The target was a DUF4286 domain-containing protein from Cytophagales.

Target sequence: MILYNVTSSIEPEIADEWLVFMRETHMPEVMATGFFIRSQLCRLLDEEEGGITYAAQYYCTSLEQLEEYQRVCAPGLRTDLEIRFPGQYVSFRTVLEVVE

Starting binder: MIRIRLIPDGLENFPVTILSDDDEAIDKMFEERAKVVAEHMDPKTAKRMLKLLKKDKKLIKEIVEEMKEEMKR

Backbone model:
Amino acid sequence: MILYNVTSSIEPEIADEWLVFMRETHMPEVMATGFFIRSQLCRLLDEEEGGITYAAQYYCTSLEQLEEYQRVCAPGLRTDLEIRFPGQYVSFRTVLEVVE
Amino acid sequence: MIRIRLIPDGLENFPVTILSDDDEAIDKMFEERAKVVAEHMDPKTAKRMLKLLKKDKKLIKEIVEEMKEEMKR
């Protein structure tokens, strides 16, 4: 099982609009690629100042599937998000794999 | 054992994979990433990303613990 986690810090002024876009457009488009079997959007609840923090989490069955997604689909999807919210968020991507 | 790979925006040339899931290994991984951010990004962006890295490290540790519990079932 592979977890693809994208943690983002969003400027407060656009956070509501970013959330709507993520839930109604971006994440549905990611799921429509067929590479992921499950997704969820989590808000990180902390007391520190700064932007609002979300983690978009996607599950797939193999690292090969994720690498194909990142090669074929991710550049366009990432560009669409950046065009919509230019310079208004930053993200880190983490891949976790259970290896016995 | 959980393999962790970081793929941050603008630092695609510095992926990190570890084969350990203990707190010390995760700390070292995020420390190395923080150095890369500080060296390769403009000061404004680096400041934002370093703050996010601290939050992300805490989240990743919680996810790793949750995955360990699921493996024991």

All structures, and all verdicts on whether binding rose, fell or held, were computed rather than measured.

The first variant combined I7Q, D9E, V37W and I63H. The binder's I7 had paired its backbone with target R93, D9 had formed a salt bridge to that arginine, and the helical V37 and I63 had touched target F92 and L3, respectively. With these mutations applied, predicted binding went down sharply. No reliable complex emerged, so contacts could not explain the loss.

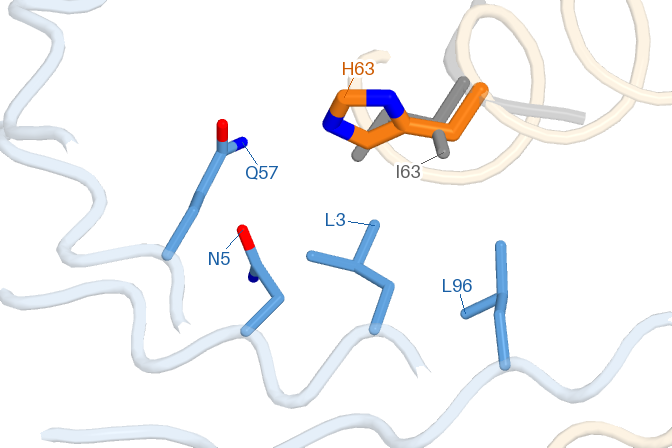
Binder mutation I63H, with the old side chain gray, the new one orange, and target L3, N5, Q57 and L96 blue. Dashes in these pictures mark polar contacts in a single prediction; a bond that most other predictions lack is treated as absent in the text.

I7W and P8A changed the binder's strand, where I7 lay against target V95 and P8 had no lasting contact. Once they were adopted, the binder was predicted to bind more tightly, and this variant became the incumbent. W7 spread across target Y4, Q70, R93 and V95, while A8 reached target F92. The indole probably buried more surface, and removing proline may have eased strand pairing, but neither was tested alone.

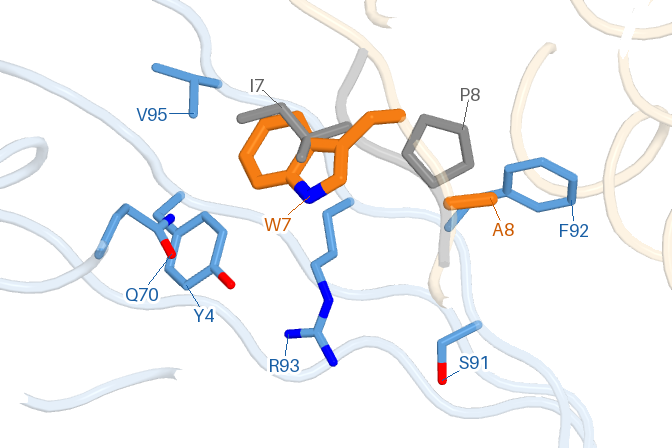
I7W and P8A near target Y4, Q70, F92, R93 and V95.

Next came R5M, L6F, E12F and L52F. Binder R5 had paired with target V95, L6 had touched F92, E12 had grazed R78, and L52, on the second helix, had covered target T7 to S9 and V90 to F92. The model suggested much lower affinity. F52 added target T53, but binder R33 and V37 left target F92, perhaps displaced by the new rings.

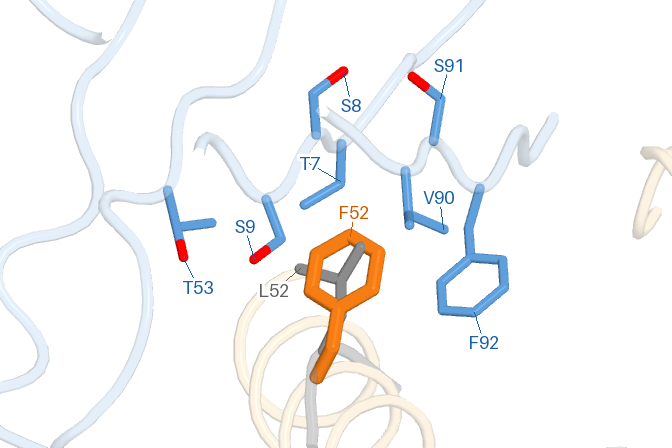
L52F among target T7, S9, T53, V90 and F92.

A8L and M67I altered a strand residue touching target F92 and a helix residue spanning target L3, L96 and V98. The modelled interaction suffered badly. L8 kept its partner, but I67 retained only target V98, suggesting that branched isoleucine lacked methionine's reach.

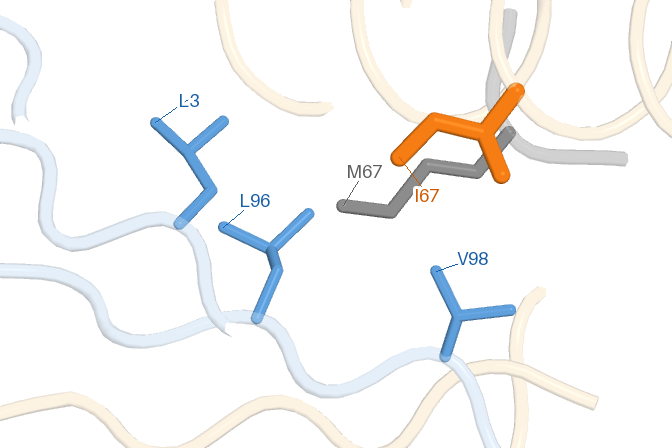
M67I beside target L3, L96 and V98.

L6E and L52F replaced two binder leucines that both touched target F92. Under this pair, predicted affinity fell steeply. E6 merely brushed target R93, and binder R48 lost target G87 and V90. A carboxylate was probably ill suited to this nonpolar patch, although F52 may have shared the blame.

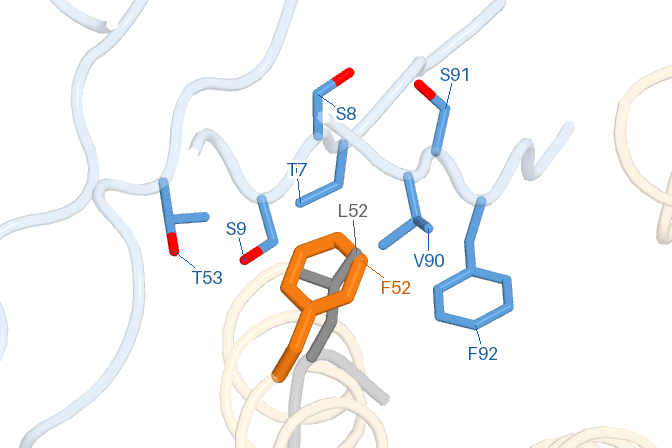
L52F facing target T7 to S9 and V90 to F92.

Another variant carried I4V, R33W, R48H and M49F. Binder I4 had touched target L96, R33 and M49 had met F92, and R48 had bonded to target E11 and the backbone of G87 and Q88. In terms of predicted binding, this was a long step backward. H48 held no steady contact and F49 left target F92. Histidine, shorter and mostly neutral, probably could not replace arginine's bonds.

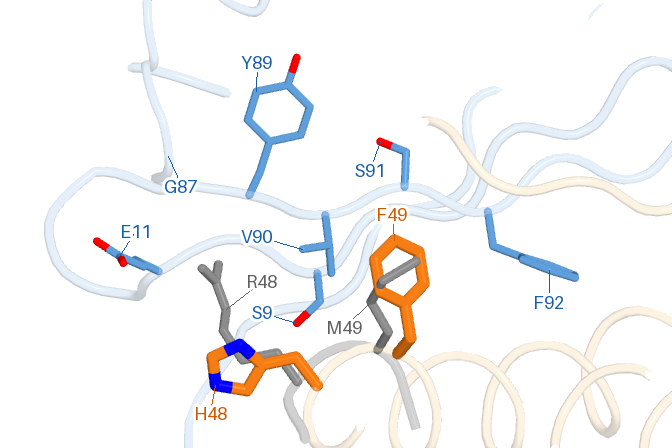
R48H and M49F near target E11, G87, V90 and F92.

I2L, E12R, K55L and I63M followed. Binder I2, E12 and I63 had lain by target L96, R78 and L3, respectively, while K55 had a salt bridge to target D46 and a hydrogen bond to T53. When the mutations were applied, computed binding went down. L2 shifted to target V98 and M63 added Q57. L55 kept the lysine's neighbors without its polar bonds, one plausible cost.

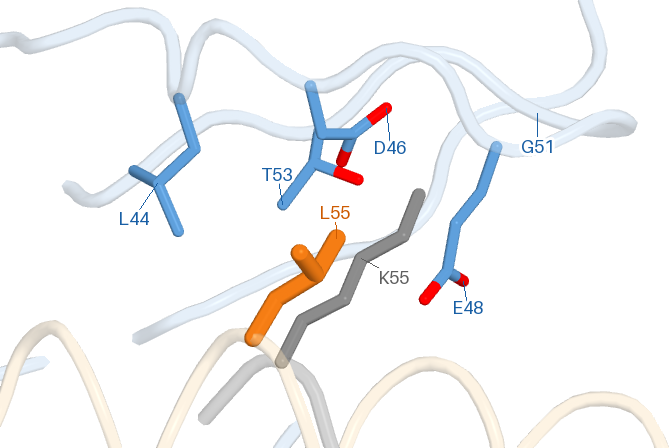
K55L beside target D46, E48 and T53.

L6I and A8P changed two strand residues on target F92, while D56L replaced a helix aspartate hydrogen-bonded to target T7. The model put affinity far below the incumbent's. All the new side chains touched target F92, but binder R33 lost it. Crowding or the returning proline may have been responsible.

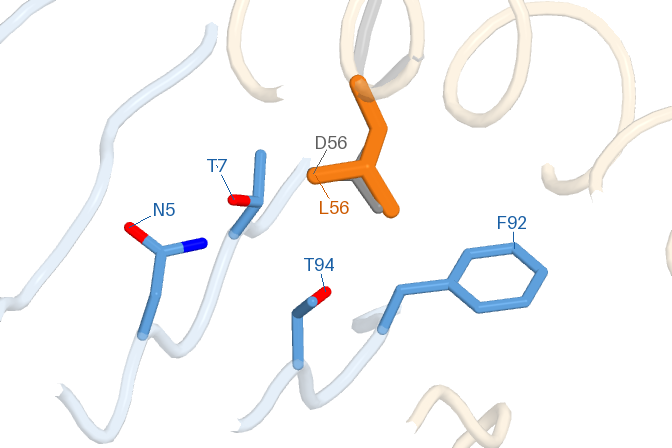
D56L near target N5, T7, F92 and T94.

L52F was then paired with V64F, replacing the leucine across the target's T7 and F92 strands and a valine that skimmed target L96. The predicted interaction suffered greatly. F64 gained nothing, while binder I60 lost target L96 and M67 lost target L3. The repeated losses with F52 suggested that its bulk shifted the helix, though it was never tried alone.

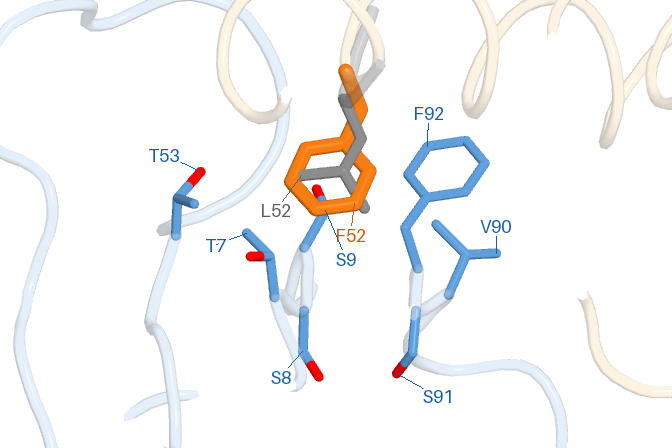
L52F against target T7, S8, T53, S91 and F92.

K47R, L53I and D56A all lay on the binder's second helix. K47 had no stable partner, L53 touched target F92, and D56 bonded to target T7. Under these mutations, predicted affinity went up, giving a new incumbent. R47 stayed free, I53 kept target F92, and A56 touched both T7 and F92. Binder D9 also gained a backbone hydrogen bond to target S91. Alanine may have avoided burying a charge without adding leucine's bulk.

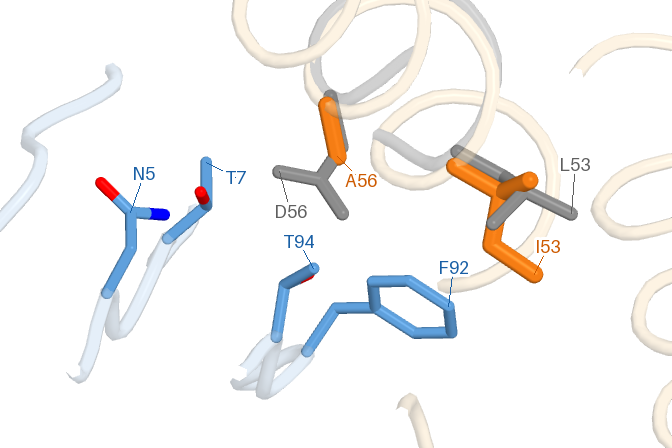
D56A and L53I near target T7, F92 and T94.

I53F and I63Y put rings where binder isoleucines had met target F92 and L3. For modelled binding, this was a major setback. Both contacts persisted and Y63 added target L96, but binder R33 lost F92 and I60 lost L96. The rings may simply have pushed their neighbors aside.

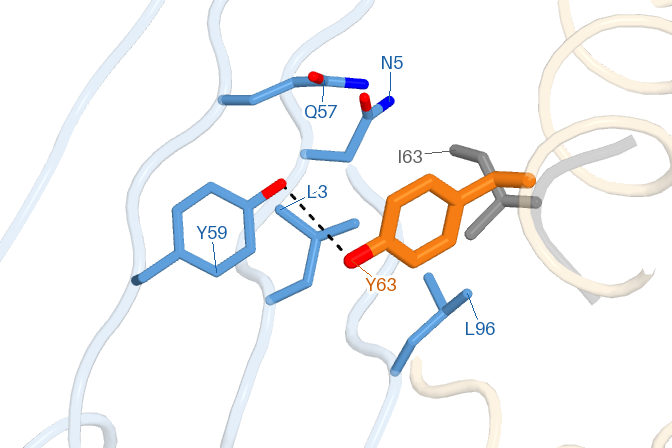
I63Y beside target L3, Q57, Y59 and L96.

D9A, L52P, I60K and I63M came together. Binder D9 had held target S91 and R93, L52 had spanned two target strands, I60 had touched T94 and L96, and I63 had met L3. With these applied, expected binding dropped steeply, and the binder could not be placed with confidence. Proline may have broken the helix, or lysine brought charge into nonpolar packing.

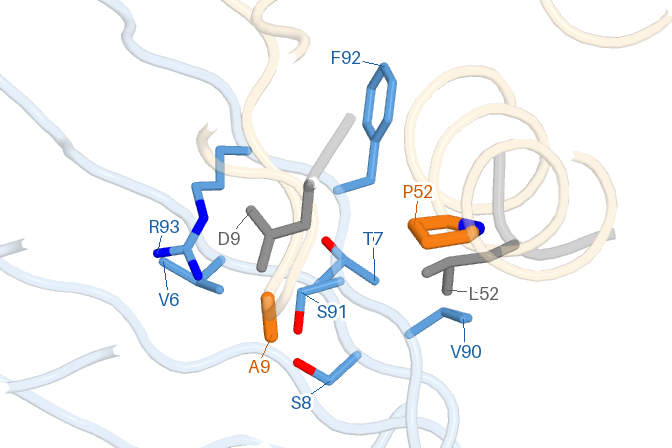
L52P and D9A laid onto the incumbent's pose, near target T7, S91, F92 and R93.

R3H and I60L replaced a strand arginine, salt-bridged to target E97 and touching V99, and the helix isoleucine on target T94 and L96. With both adopted, the binder was predicted to bind far more loosely. L60 kept its contacts, whereas H3 kept only backbone pairing, pointing to the lost salt bridge as a likely cause.

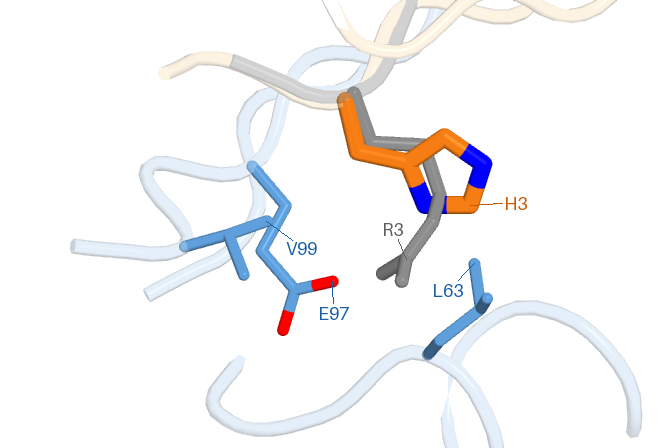
R3H near target L63, E97 and V99.

M1G, L6A, R33Q and V36I altered the strand and first helix. Binder M1 had paired with target V99, L6 and R33 had touched target F92, and V36 had no regular partner. The model suggested higher affinity, and this variant became the incumbent. G1, A6 and Q33 preserved those contacts and I36 made none, so the contacts left the gain unexplained.

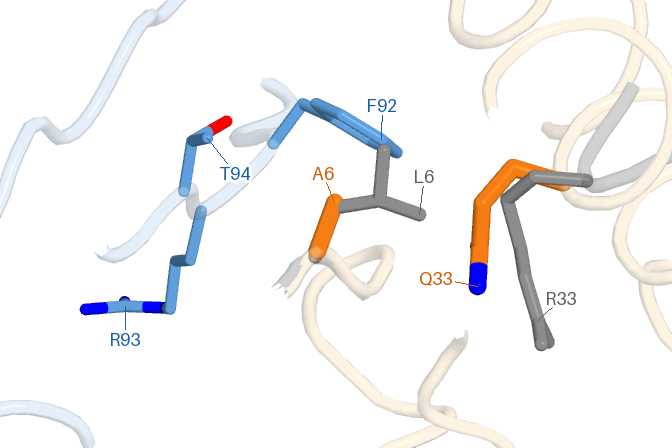
L6A and R33Q beside target F92, R93 and T94.

W7Y and E12T replaced the tryptophan on target Y4, R93 and V95 and a loop glutamate now salt-bridged to target R78. The computed interaction suffered heavily. Y7 hydrogen-bonded to target Q70 but left Y4 and V95, and T12 lost the bridge. The new bond apparently could not repay those losses.

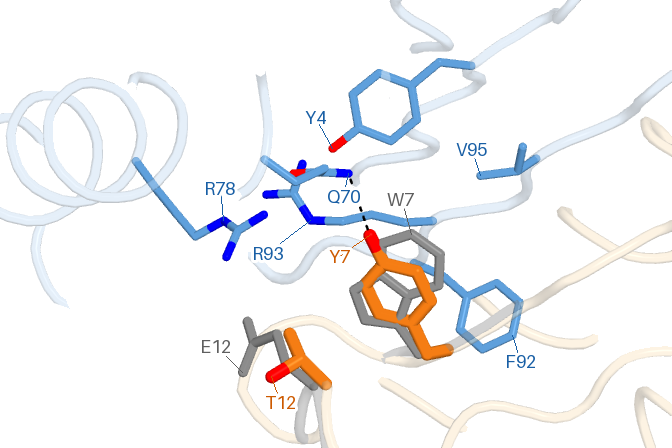
W7Y and E12T near target Y4, Q70, R78 and V95.

R3V, A6S, W7Q and E12Y changed the binder's partners for target E97, F92, Y4 and R78, respectively. Under this set, predicted affinity plunged. S6 gained a hydrogen bond to target T94, but the salt bridges of R3 and E12 vanished, as did the tryptophan's packing. Backbone pairing survived, suggesting that it was insufficient alone.

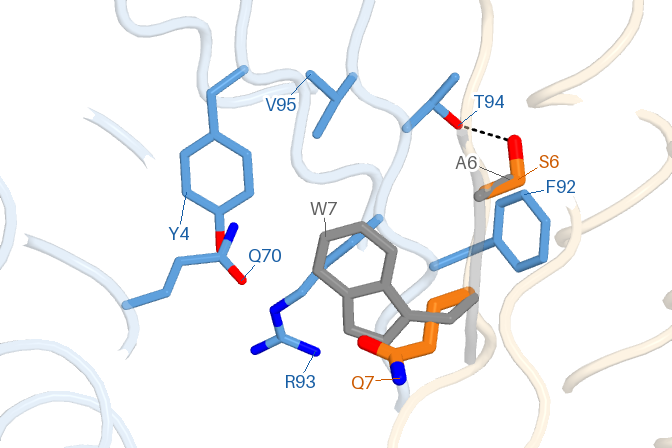
W7Q and A6S near target Y4, F92, R93 and T94.

G1L, T45M and L52N replaced a glycine paired with target V99, a threonine grazing target V90, and the leucine spanning two target strands. In predicted binding, this was neither a clear gain nor a loss, and the incumbent stayed. N52 left target S91 and F92 but hydrogen-bonded to the target's T7 and S9 backbone and S9 side chain, perhaps trading packing for polar bonds.

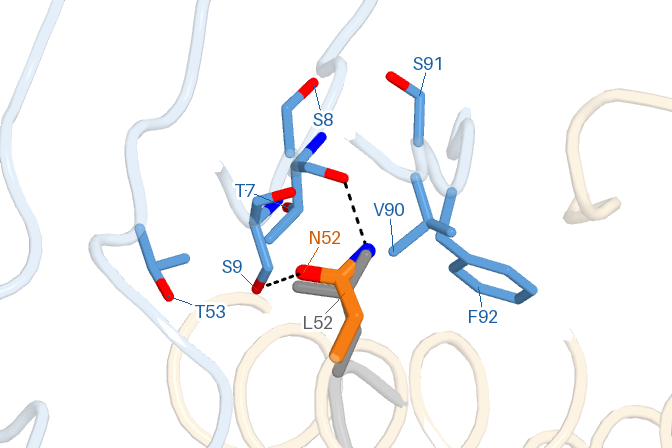
L52N among target T7, S8, S9 and V90.

D9K, R48H and L59G removed an aspartate bridging target R78 and R93, an arginine bridging target E11, and a leucine on target L44. Once they were applied, predicted binding fell sharply. K9 found target E82, but H48 kept only target V90 and G59 had no steady partner. The new salt bridge probably could not offset the lost ones, and glycine may have loosened the helix.

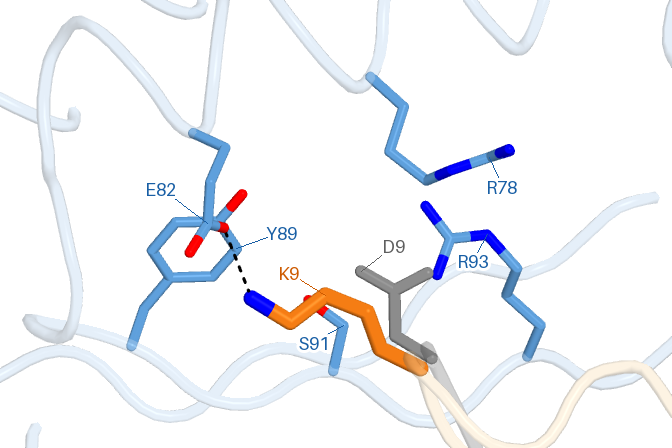
D9K near target R78, E82, S91 and R93.

The best design carried M1G, L6A, I7W, P8A, R33Q, V36I, K47R, L53I and D56A, and was predicted to bind far better than the start, with a confidently modelled interface.

Final binder: GIRIRAWADGLENFPVTILSDDDEAIDKMFEEQAKIVAEHMDPKTARRMLKLIKKAKKLIKEIVEEMKEEMKR

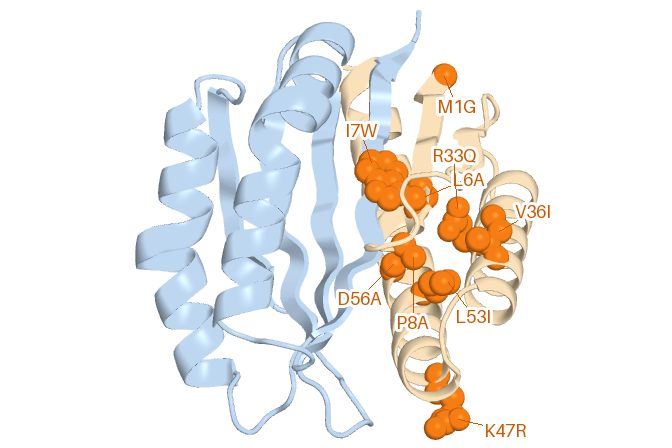
The final complex, with the target pale blue, the binder pale orange, and side chains that differ from the start as orange spheres.

The predictions favored a binder strand whose positions 1, 3, 5 and 7, with loop position 9, paired with the target's backbone from V99 to S91. They favored tryptophan at 7, over target Y4 and V95, and complementary charges: binder R3 for target E97, D9 and E12 for the target's R78 and R93 patch, and R48 for target E11. Lysine at 55 supplied a hydrogen bond to target T53.

Around target F92, the models preferred compact side chains, with alanine at binder positions 6, 8 and 56 and isoleucine at 53. Position 52 suited leucine and appeared to tolerate asparagine. Aliphatic binder residues L59, I60, I63 and M67 covered target L44, T94, L3 and L96. Because mutations always came in groups, these preferences remained inferences, but the predictions argued against rings at binder positions 52, 53 and 63, charges at 6 and 60, proline or glycine within the second helix, and giving up the salt bridges at 3, 9, 12 and 48.